A binder at this site has to cover a nonpolar patch of leucines, methionine and phenylalanine while accommodating the charged side chains around it and a glycine-containing turn that offers little but backbone. The target is a polyhydroxyalkanoic acid system family protein from Gammaproteobacteria, possibly a single domain of it, and the binder is an antibody Fv.

Target sequence: MADIQLSKSHQMTQQEARSKVDELTQQLETDLGLSTKWLDDNRLSFERSGAKGLITLQEQQVTVEVKLGFLLKAMKGTIEKELEKSLTQAFS

Starting design: VH: EVQLVESGGGVVQPGGSLRLSCAVSGFTVSDHHMHWVRQAPGKGLDWVSLIFSILGGTYYADSVKGRFTISRDSSKNSLYLQMNSLRTEDTALYYCAKATISEEDPDISTLDIWGQGTMVTVSS VL: DIQMTQSPSSLSASVGDRVTITCRASQSIGNQLNWYQQKPGKAPKLLIYVTSRLASGVPSRFSGSGSGTDFTLTISSLQPEDFATYYCQQELSLPHTFGPGTKVDIK

Predicted complex (target, then binder):
């Protein structure tokens, strides 16, 4: 079960949306210190100290799911707010 | 080699302030959750504060909340504890400690490396 | 907050004895229980994490068991270097809380 689940609609081509995910990834690495890795054409994993996440790119939607370790759940609201901000900026 | 070295302890009157430092070597201070834990003479371990690796979120024991501030400085690879409005019950040996990281299990965040501590004495 | 208790508060034992220390949490902590060893004048040392996993370099005479609220640290054959105070600590939630400690003295 994901502790954080966010989604954003988009009307981009898959190539444009993938480019936006790359921008999001760069921002996540800079702002949150996350390590990122594409799993396939449509899924990107990210992680840092007690947080693991998955970005799934769909035809008209992008979703972000994050699982948090027990202690990091205390930061859930703060992490969710930063992720939502970054997602909105990349897919606005 | 991983090493934590605390400093900045001393003798201070009630109501005074001290700033503790923890010099970190062998890893980057912002890559791990970092903790302060204290031990009054002849007493047990008492958790004080934590700064999370991600976003630098901070948490404090109720007994120190509002008086103590944990922080870190990546350029100096150091952890700090600013202690204000000190009380006699704050007298203790103060340890900094590093949480472990497990890629396989995000629930593991055990205090695996400790410093030797710096003594804080609050007395009239 | 999750309160941790330990029993006994102290004990005396001979080299070779089997020593059992118990730790109790005020509410279920699953398996999120660590044990630390502290020798006089030294910093605490991680002994066991996640209830039963030995930290690196810890001798196999140490073992941990339990779940939920009740946990046990066992030293199967006490050695002279095991003279120390042992603390349990819950890692489920903040604030972190430690047990009050169990002092193991040589008889």

All structures here are computed, and each outcome reflects how a predicted interface is rated, not a measurement. Binder residues carry H: for the heavy chain or L: for the light chain, and target residues have no prefix. Numbering runs sequentially along each chain, without an antibody numbering scheme. Each candidate is built on the reference, meaning the best design so far, and its edit is kept only if the prediction improves.

## Candidate 1: H:L55G

Predicted binding strength for H:L55G is far lower than for the reference, here the starting design. In CDR-H2, the leucine lies against the helical residues L32, M75, T78, I79 and E82, whereas glycine only grazes D31, L32 and M75. The hydrogen bonds from H:D31 to S49 and H:Y59 to A74 also disappear. Removing the side chain probably uncovers nonpolar surface and loosens the loop.

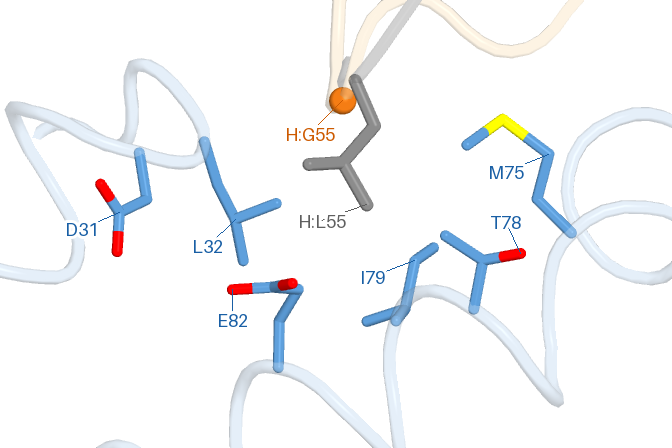
H:L55G, with the old side chain gray, the new residue orange, and target residues D31, L32, M75, T78, I79 and E82 blue. Dashes in these pictures mark polar contacts in a single prediction; the text goes by what most predictions agree on, which may be fewer bonds.

## Candidate 2: H:S53R

Against the reference, H:S53R is predicted to give a much poorer binder. This CDR-H2 serine hydrogen-bonds to R48, and arginine instead sets one positive charge beside another. R48 also loses its salt bridge with H:D31 and its bond to the H:S30 backbone, suggesting that repulsion disrupts the surrounding polar network.

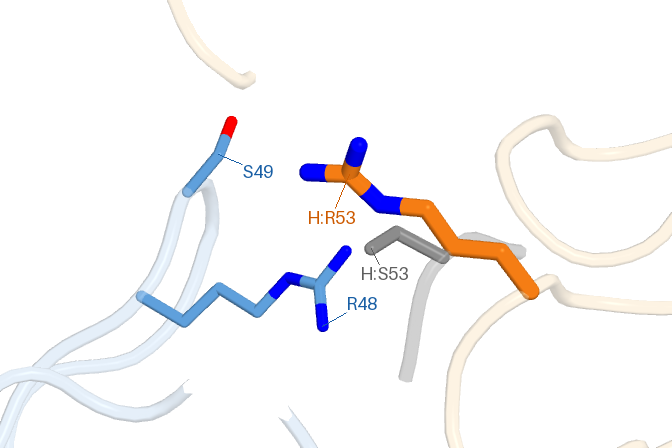
H:S53R beside target residues R48 and S49.

## Candidate 3: L:Q32R

Put simply, L:Q32R is expected to make the antibody hold less tightly. Glutamine and arginine both rest against F70 from CDR-L1, so the local contact does not explain the drop. Elsewhere, the hydrogen bonds from H:D31 to S49 and H:Y59 to A74 are lost.

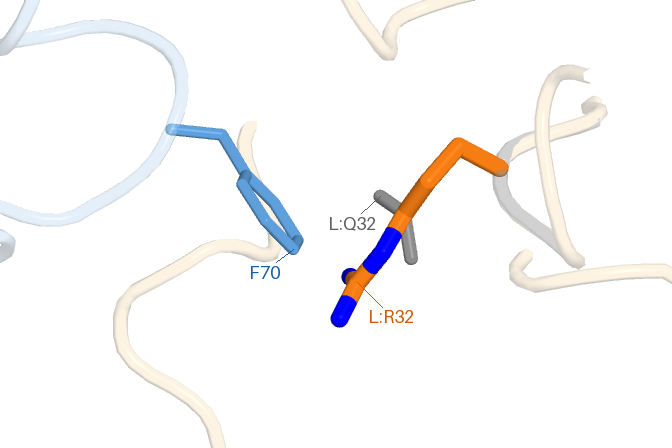
L:Q32R near target F70, with the old binder laid onto the new pose.

## Candidate 4: H:P106S

The computed effect of H:P106S is reduced target engagement. Proline in CDR-H3 sits against G50, while serine only brushes the stretch from R48 to A51. H:Y59 also lets go of A74, and H:D31 loses its bond to S49. A small polar side chain probably covers this turn less well than the proline ring.

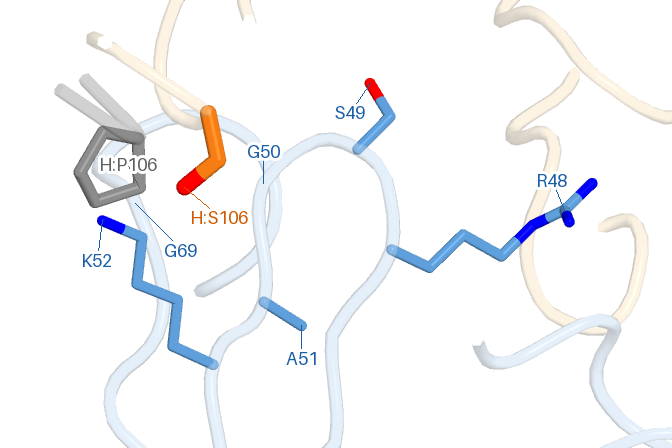
H:P106S with target residues R48 to K52 and G69.

## Candidate 5: H:P106H

Compared with the reference, H:P106H ranks lower for predicted binding. Histidine gives up the contact with G50 and finds no stable replacement, and hydrogen bonds to K52, F70 and A74 vanish elsewhere. Its polar, flat ring seems a poor fit despite the added size.

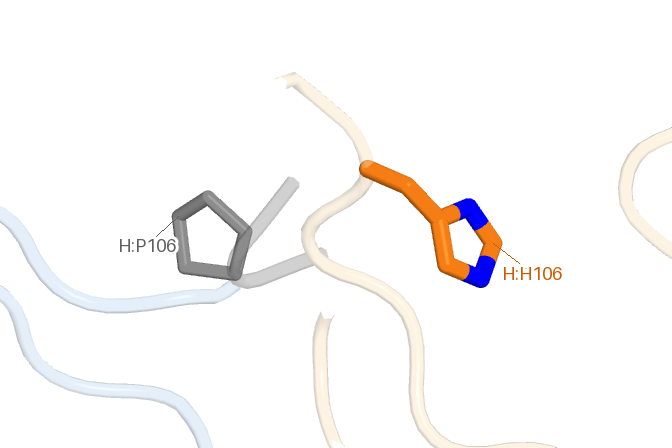
H:P106H, with the old binder laid onto the new pose and no target residue near enough to draw.

## Candidate 6: H:S109D

Modelled binding for H:S109D is weaker than for the reference. The CDR-H3 serine scarcely reaches L71, whereas aspartate presses against it, and the bonds from H:D31 to S49 and H:Y59 to A74 drop out. Added contact need not help: a carboxylate held close to the backbone may be awkward to accommodate beside leucine.

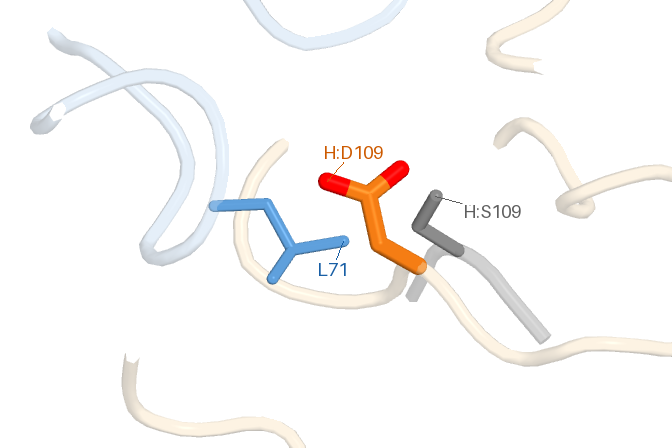
H:S109D next to target L71.

## Candidate 7: H:D107M

H:D107M is predicted to leave a poorer binder than the reference. The CDR-H3 aspartate touches F70 and hydrogen-bonds to its backbone. Methionine lies instead across G50, K52 and K67 to G69, while H:P106 loses G50 and H:E103 loses its bond to K52. The wider contact apparently fails to repay what is given up, including a bond that may anchor the loop.

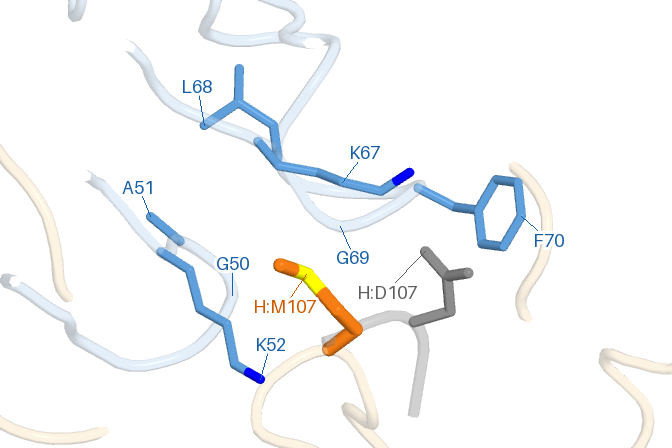
H:D107M with target residues G50 to K52 and K67 to F70.

## Candidate 8: H:P106I

In the prediction, H:P106I makes the antibody stick more tightly, and this candidate becomes the reference. Where proline meets only G50, isoleucine also reaches K52, K67, L68 and G69. Its branched hydrocarbon plausibly suits exposed glycine backbone and the aliphatic stems of lysines. The bonds from H:D31 to S49 and H:Y59 to A74 are lost here too, so their loss alone is a weak explanation for the earlier setbacks.

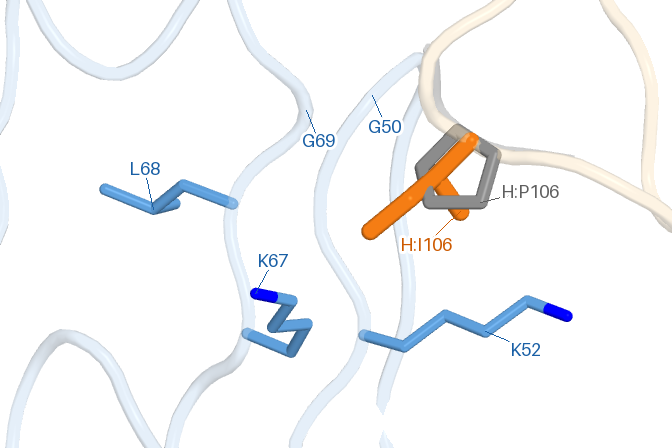
H:P106I among target residues G50, K52, K67, L68 and G69.

## Candidate 9: H:S109E

With H:S109E, computed target engagement is comparable to that of the reference, which now carries H:I106. Glutamate turns serine's glancing touch on L71 into firmer contact. Its extra length may place the charge more comfortably than aspartate does, although those edits are made on different references.

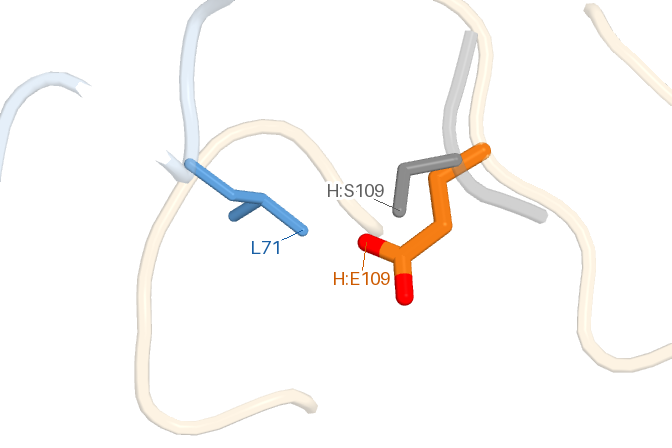
H:S109E next to target L71.

## Candidate 10: H:I106F

H:I106F ranks far below the reference for predicted binding. Phenylalanine keeps G50 and K67 to G69 but loses K52. That change hardly accounts for so large a drop, but the histidine result also suggests that a flat aromatic ring fits here less well than a branched aliphatic group.

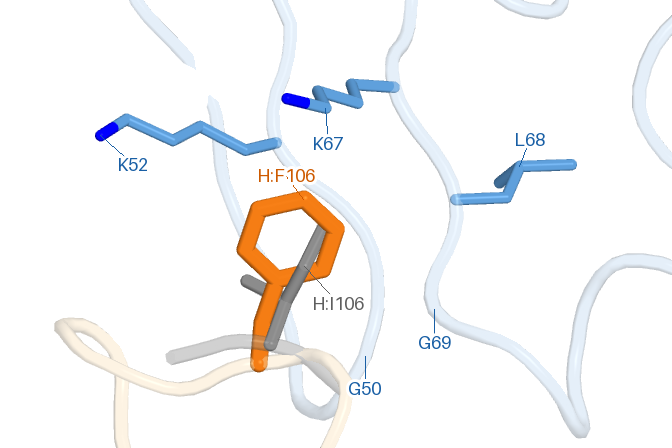
H:I106F among target residues G50, K52, K67, L68 and G69.

## Candidate 11: H:H33D

Predicted binding strength for H:H33D is about level with the reference. At this stage the CDR-H1 histidine only skims S49 and L72, and aspartate skims S49 alone. There seems to be little contact to lose.

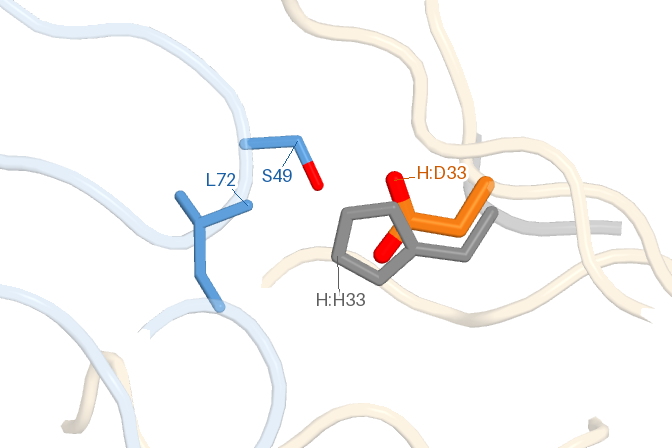
H:H33D near target residues S49 and L72.

## Candidate 12: L:H96Y

L:H96Y is expected to leave binding essentially unchanged. Histidine and tyrosine each lean on L71 from CDR-L3, so either ring appears to supply similar cover.

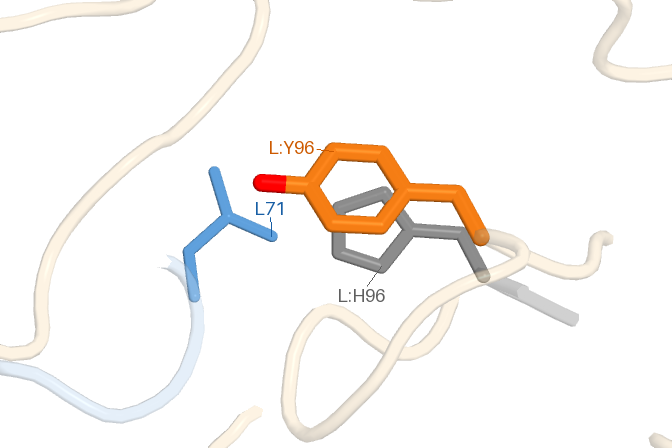
L:H96Y beside target L71.

## Candidate 13: H:S109T

With H:S109T, the antibody is predicted to hold on about as before. Threonine, like serine, is small and neutral and makes only marginal contact with L71. The bond from H:Y59 to the A74 backbone returns without evident benefit, again suggesting that it matters little.

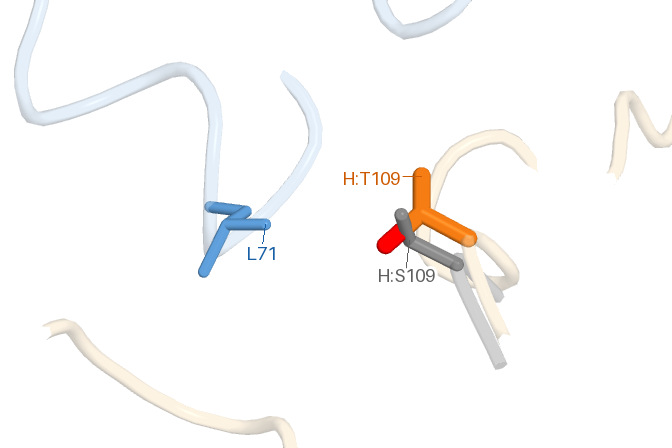
H:S109T next to target L71.

## Candidate 14: H:S30R

H:S30R reduces modelled engagement relative to the reference. The CDR-H1 serine bonds through its backbone to R48, whereas arginine bonds to the backbone of target D31. Neighbours rearrange: the H:D31 backbone gains a bond to R48 as H:S53 loses its own, H:I54 trades I79 for L32, and H:E103 loses its bond to K52. Added positive charge may again be unsettling the region around R48.

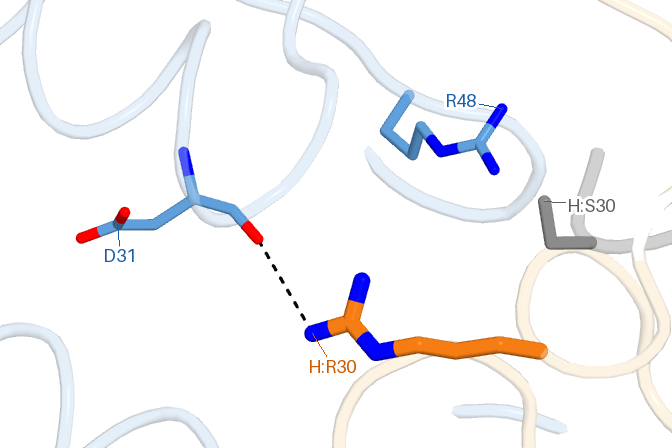
H:S30R with target residues D31 and R48.

## Candidate 15: H:H33K

Set against the reference, H:H33K ranks far lower for predicted binding. Histidine lightly touches S49 and L72, but the lysine variant cannot be placed reliably on the target, so its contacts are unknown. Since aspartate is tolerated, a long cation in the vicinity of R48 is a possible cause.

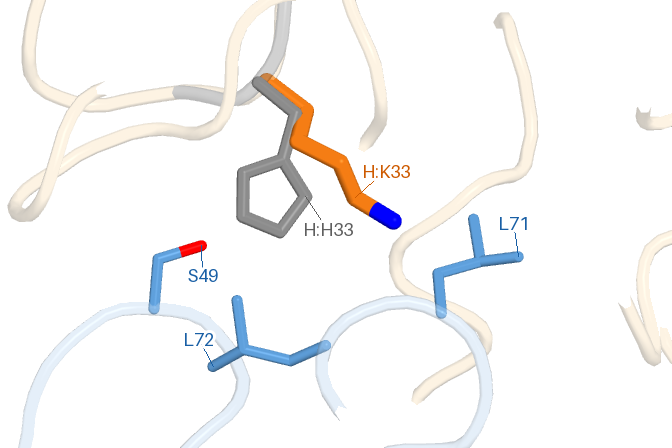
H:H33K laid onto the earlier design's pose, with target residues S49, L71 and L72.

## Candidate 16: L:E91T

Computed binding strength for L:E91T is higher than for the reference, and the edit is carried forward alongside H:P106I. This CDR-L3 position hardly meets the target: glutamate grazes L71, and threonine grazes F70.

The larger changes occur around it. H:H33 gains a hydrogen bond to the S49 backbone and settles against L71, which L:H96 releases. H:S53 now bonds to R48 through its backbone, and H:E103 loses its bond to K52. The benefit is probably indirect, with a smaller, neutral residue letting its neighbours resettle around the nonpolar patch.

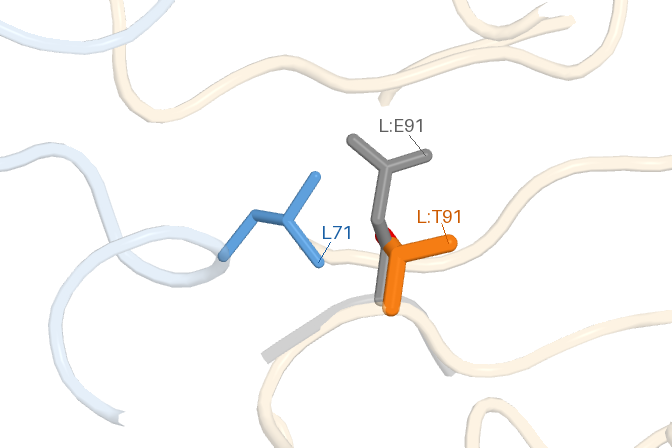
L:E91T near target L71.

## Candidate 17: H:F52V

Against the new reference, H:F52V is predicted to make a far poorer binder. The CDR-H2 phenylalanine spans L71, L72 and M75, while valine falls short of L71. H:S53 also loses its backbone bond to R48, although H:Y59 gains contact with A74. Nonpolar character alone seems insufficient without the ring's reach.

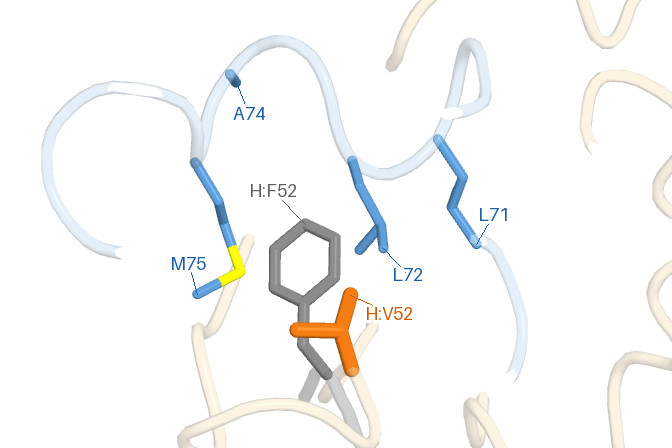
H:F52V with target residues L71, L72, A74 and M75.

## Candidate 18: H:I101H

H:I101H is expected to make the antibody stick much less tightly. The CDR-H3 isoleucine covers S49 and G50, but the histidine variant yields no trustworthy binding geometry. A polar ring may fit this turn poorly, though no contacts are available to confirm that.

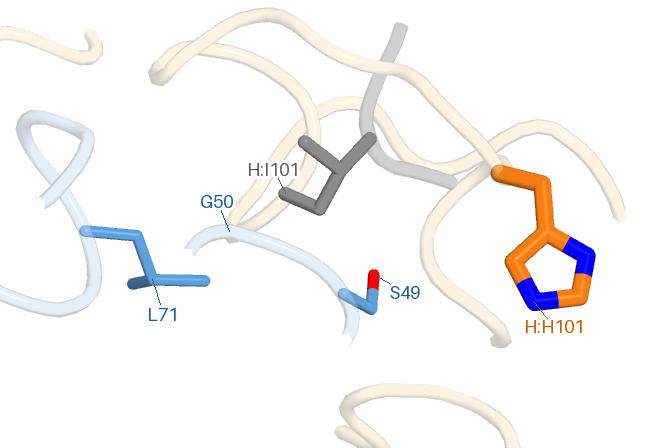
H:I101H laid onto the earlier design's pose, with target residues S49, G50 and L71.

## The resulting design

The best design is candidate 16, H:P106I+L:E91T. It is predicted to bind far better than the starting design, and its interface is modelled with confidence.

Final sequence: VH: EVQLVESGGGVVQPGGSLRLSCAVSGFTVSDHHMHWVRQAPGKGLDWVSLIFSILGGTYYADSVKGRFTISRDSSKNSLYLQMNSLRTEDTALYYCAKATISEEDIDISTLDIWGQGTMVTVSS VL: DIQMTQSPSSLSASVGDRVTITCRASQSIGNQLNWYQQKPGKAPKLLIYVTSRLASGVPSRFSGSGSGTDFTLTISSLQPEDFATYYCQQTLSLPHTFGPGTKVDIK

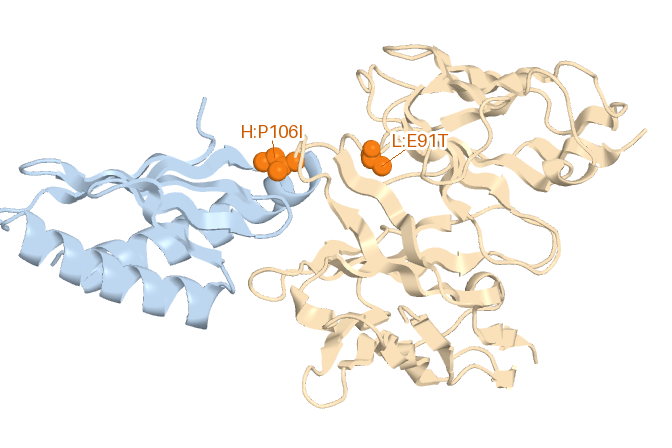
The whole final complex, with the target pale blue, the binder pale orange, and the side chains of H:P106I+L:E91T as orange spheres.

## What this target wants from a binder

The predictions favor substantial nonpolar side chains over the target's helices: an aromatic ring at H:52 across L71, L72 and M75, and leucine at H:55 against L32, M75 and I79. Around the G50 turn they favor branched aliphatic groups, with isoleucine at both H:101 and H:106.

Among polar residues, they favor aspartate at H:107 for the F70 backbone, glutamine over arginine at L:32, and serines at H:30 and H:53, which hold R48 alongside the H:D31 salt bridge. At L:91, neutral threonine is preferred to glutamate. Aspartate at H:33, tyrosine at L:96, and threonine or glutamate at H:109 are tolerated without gain, at least before L:E91T is added.

The changes to avoid, according to these predictions, are positive charge at H:30, H:33 or H:53, shrinking H:52 or H:55, aromatic rings or serine at H:106, histidine at H:101, and aspartate at H:109.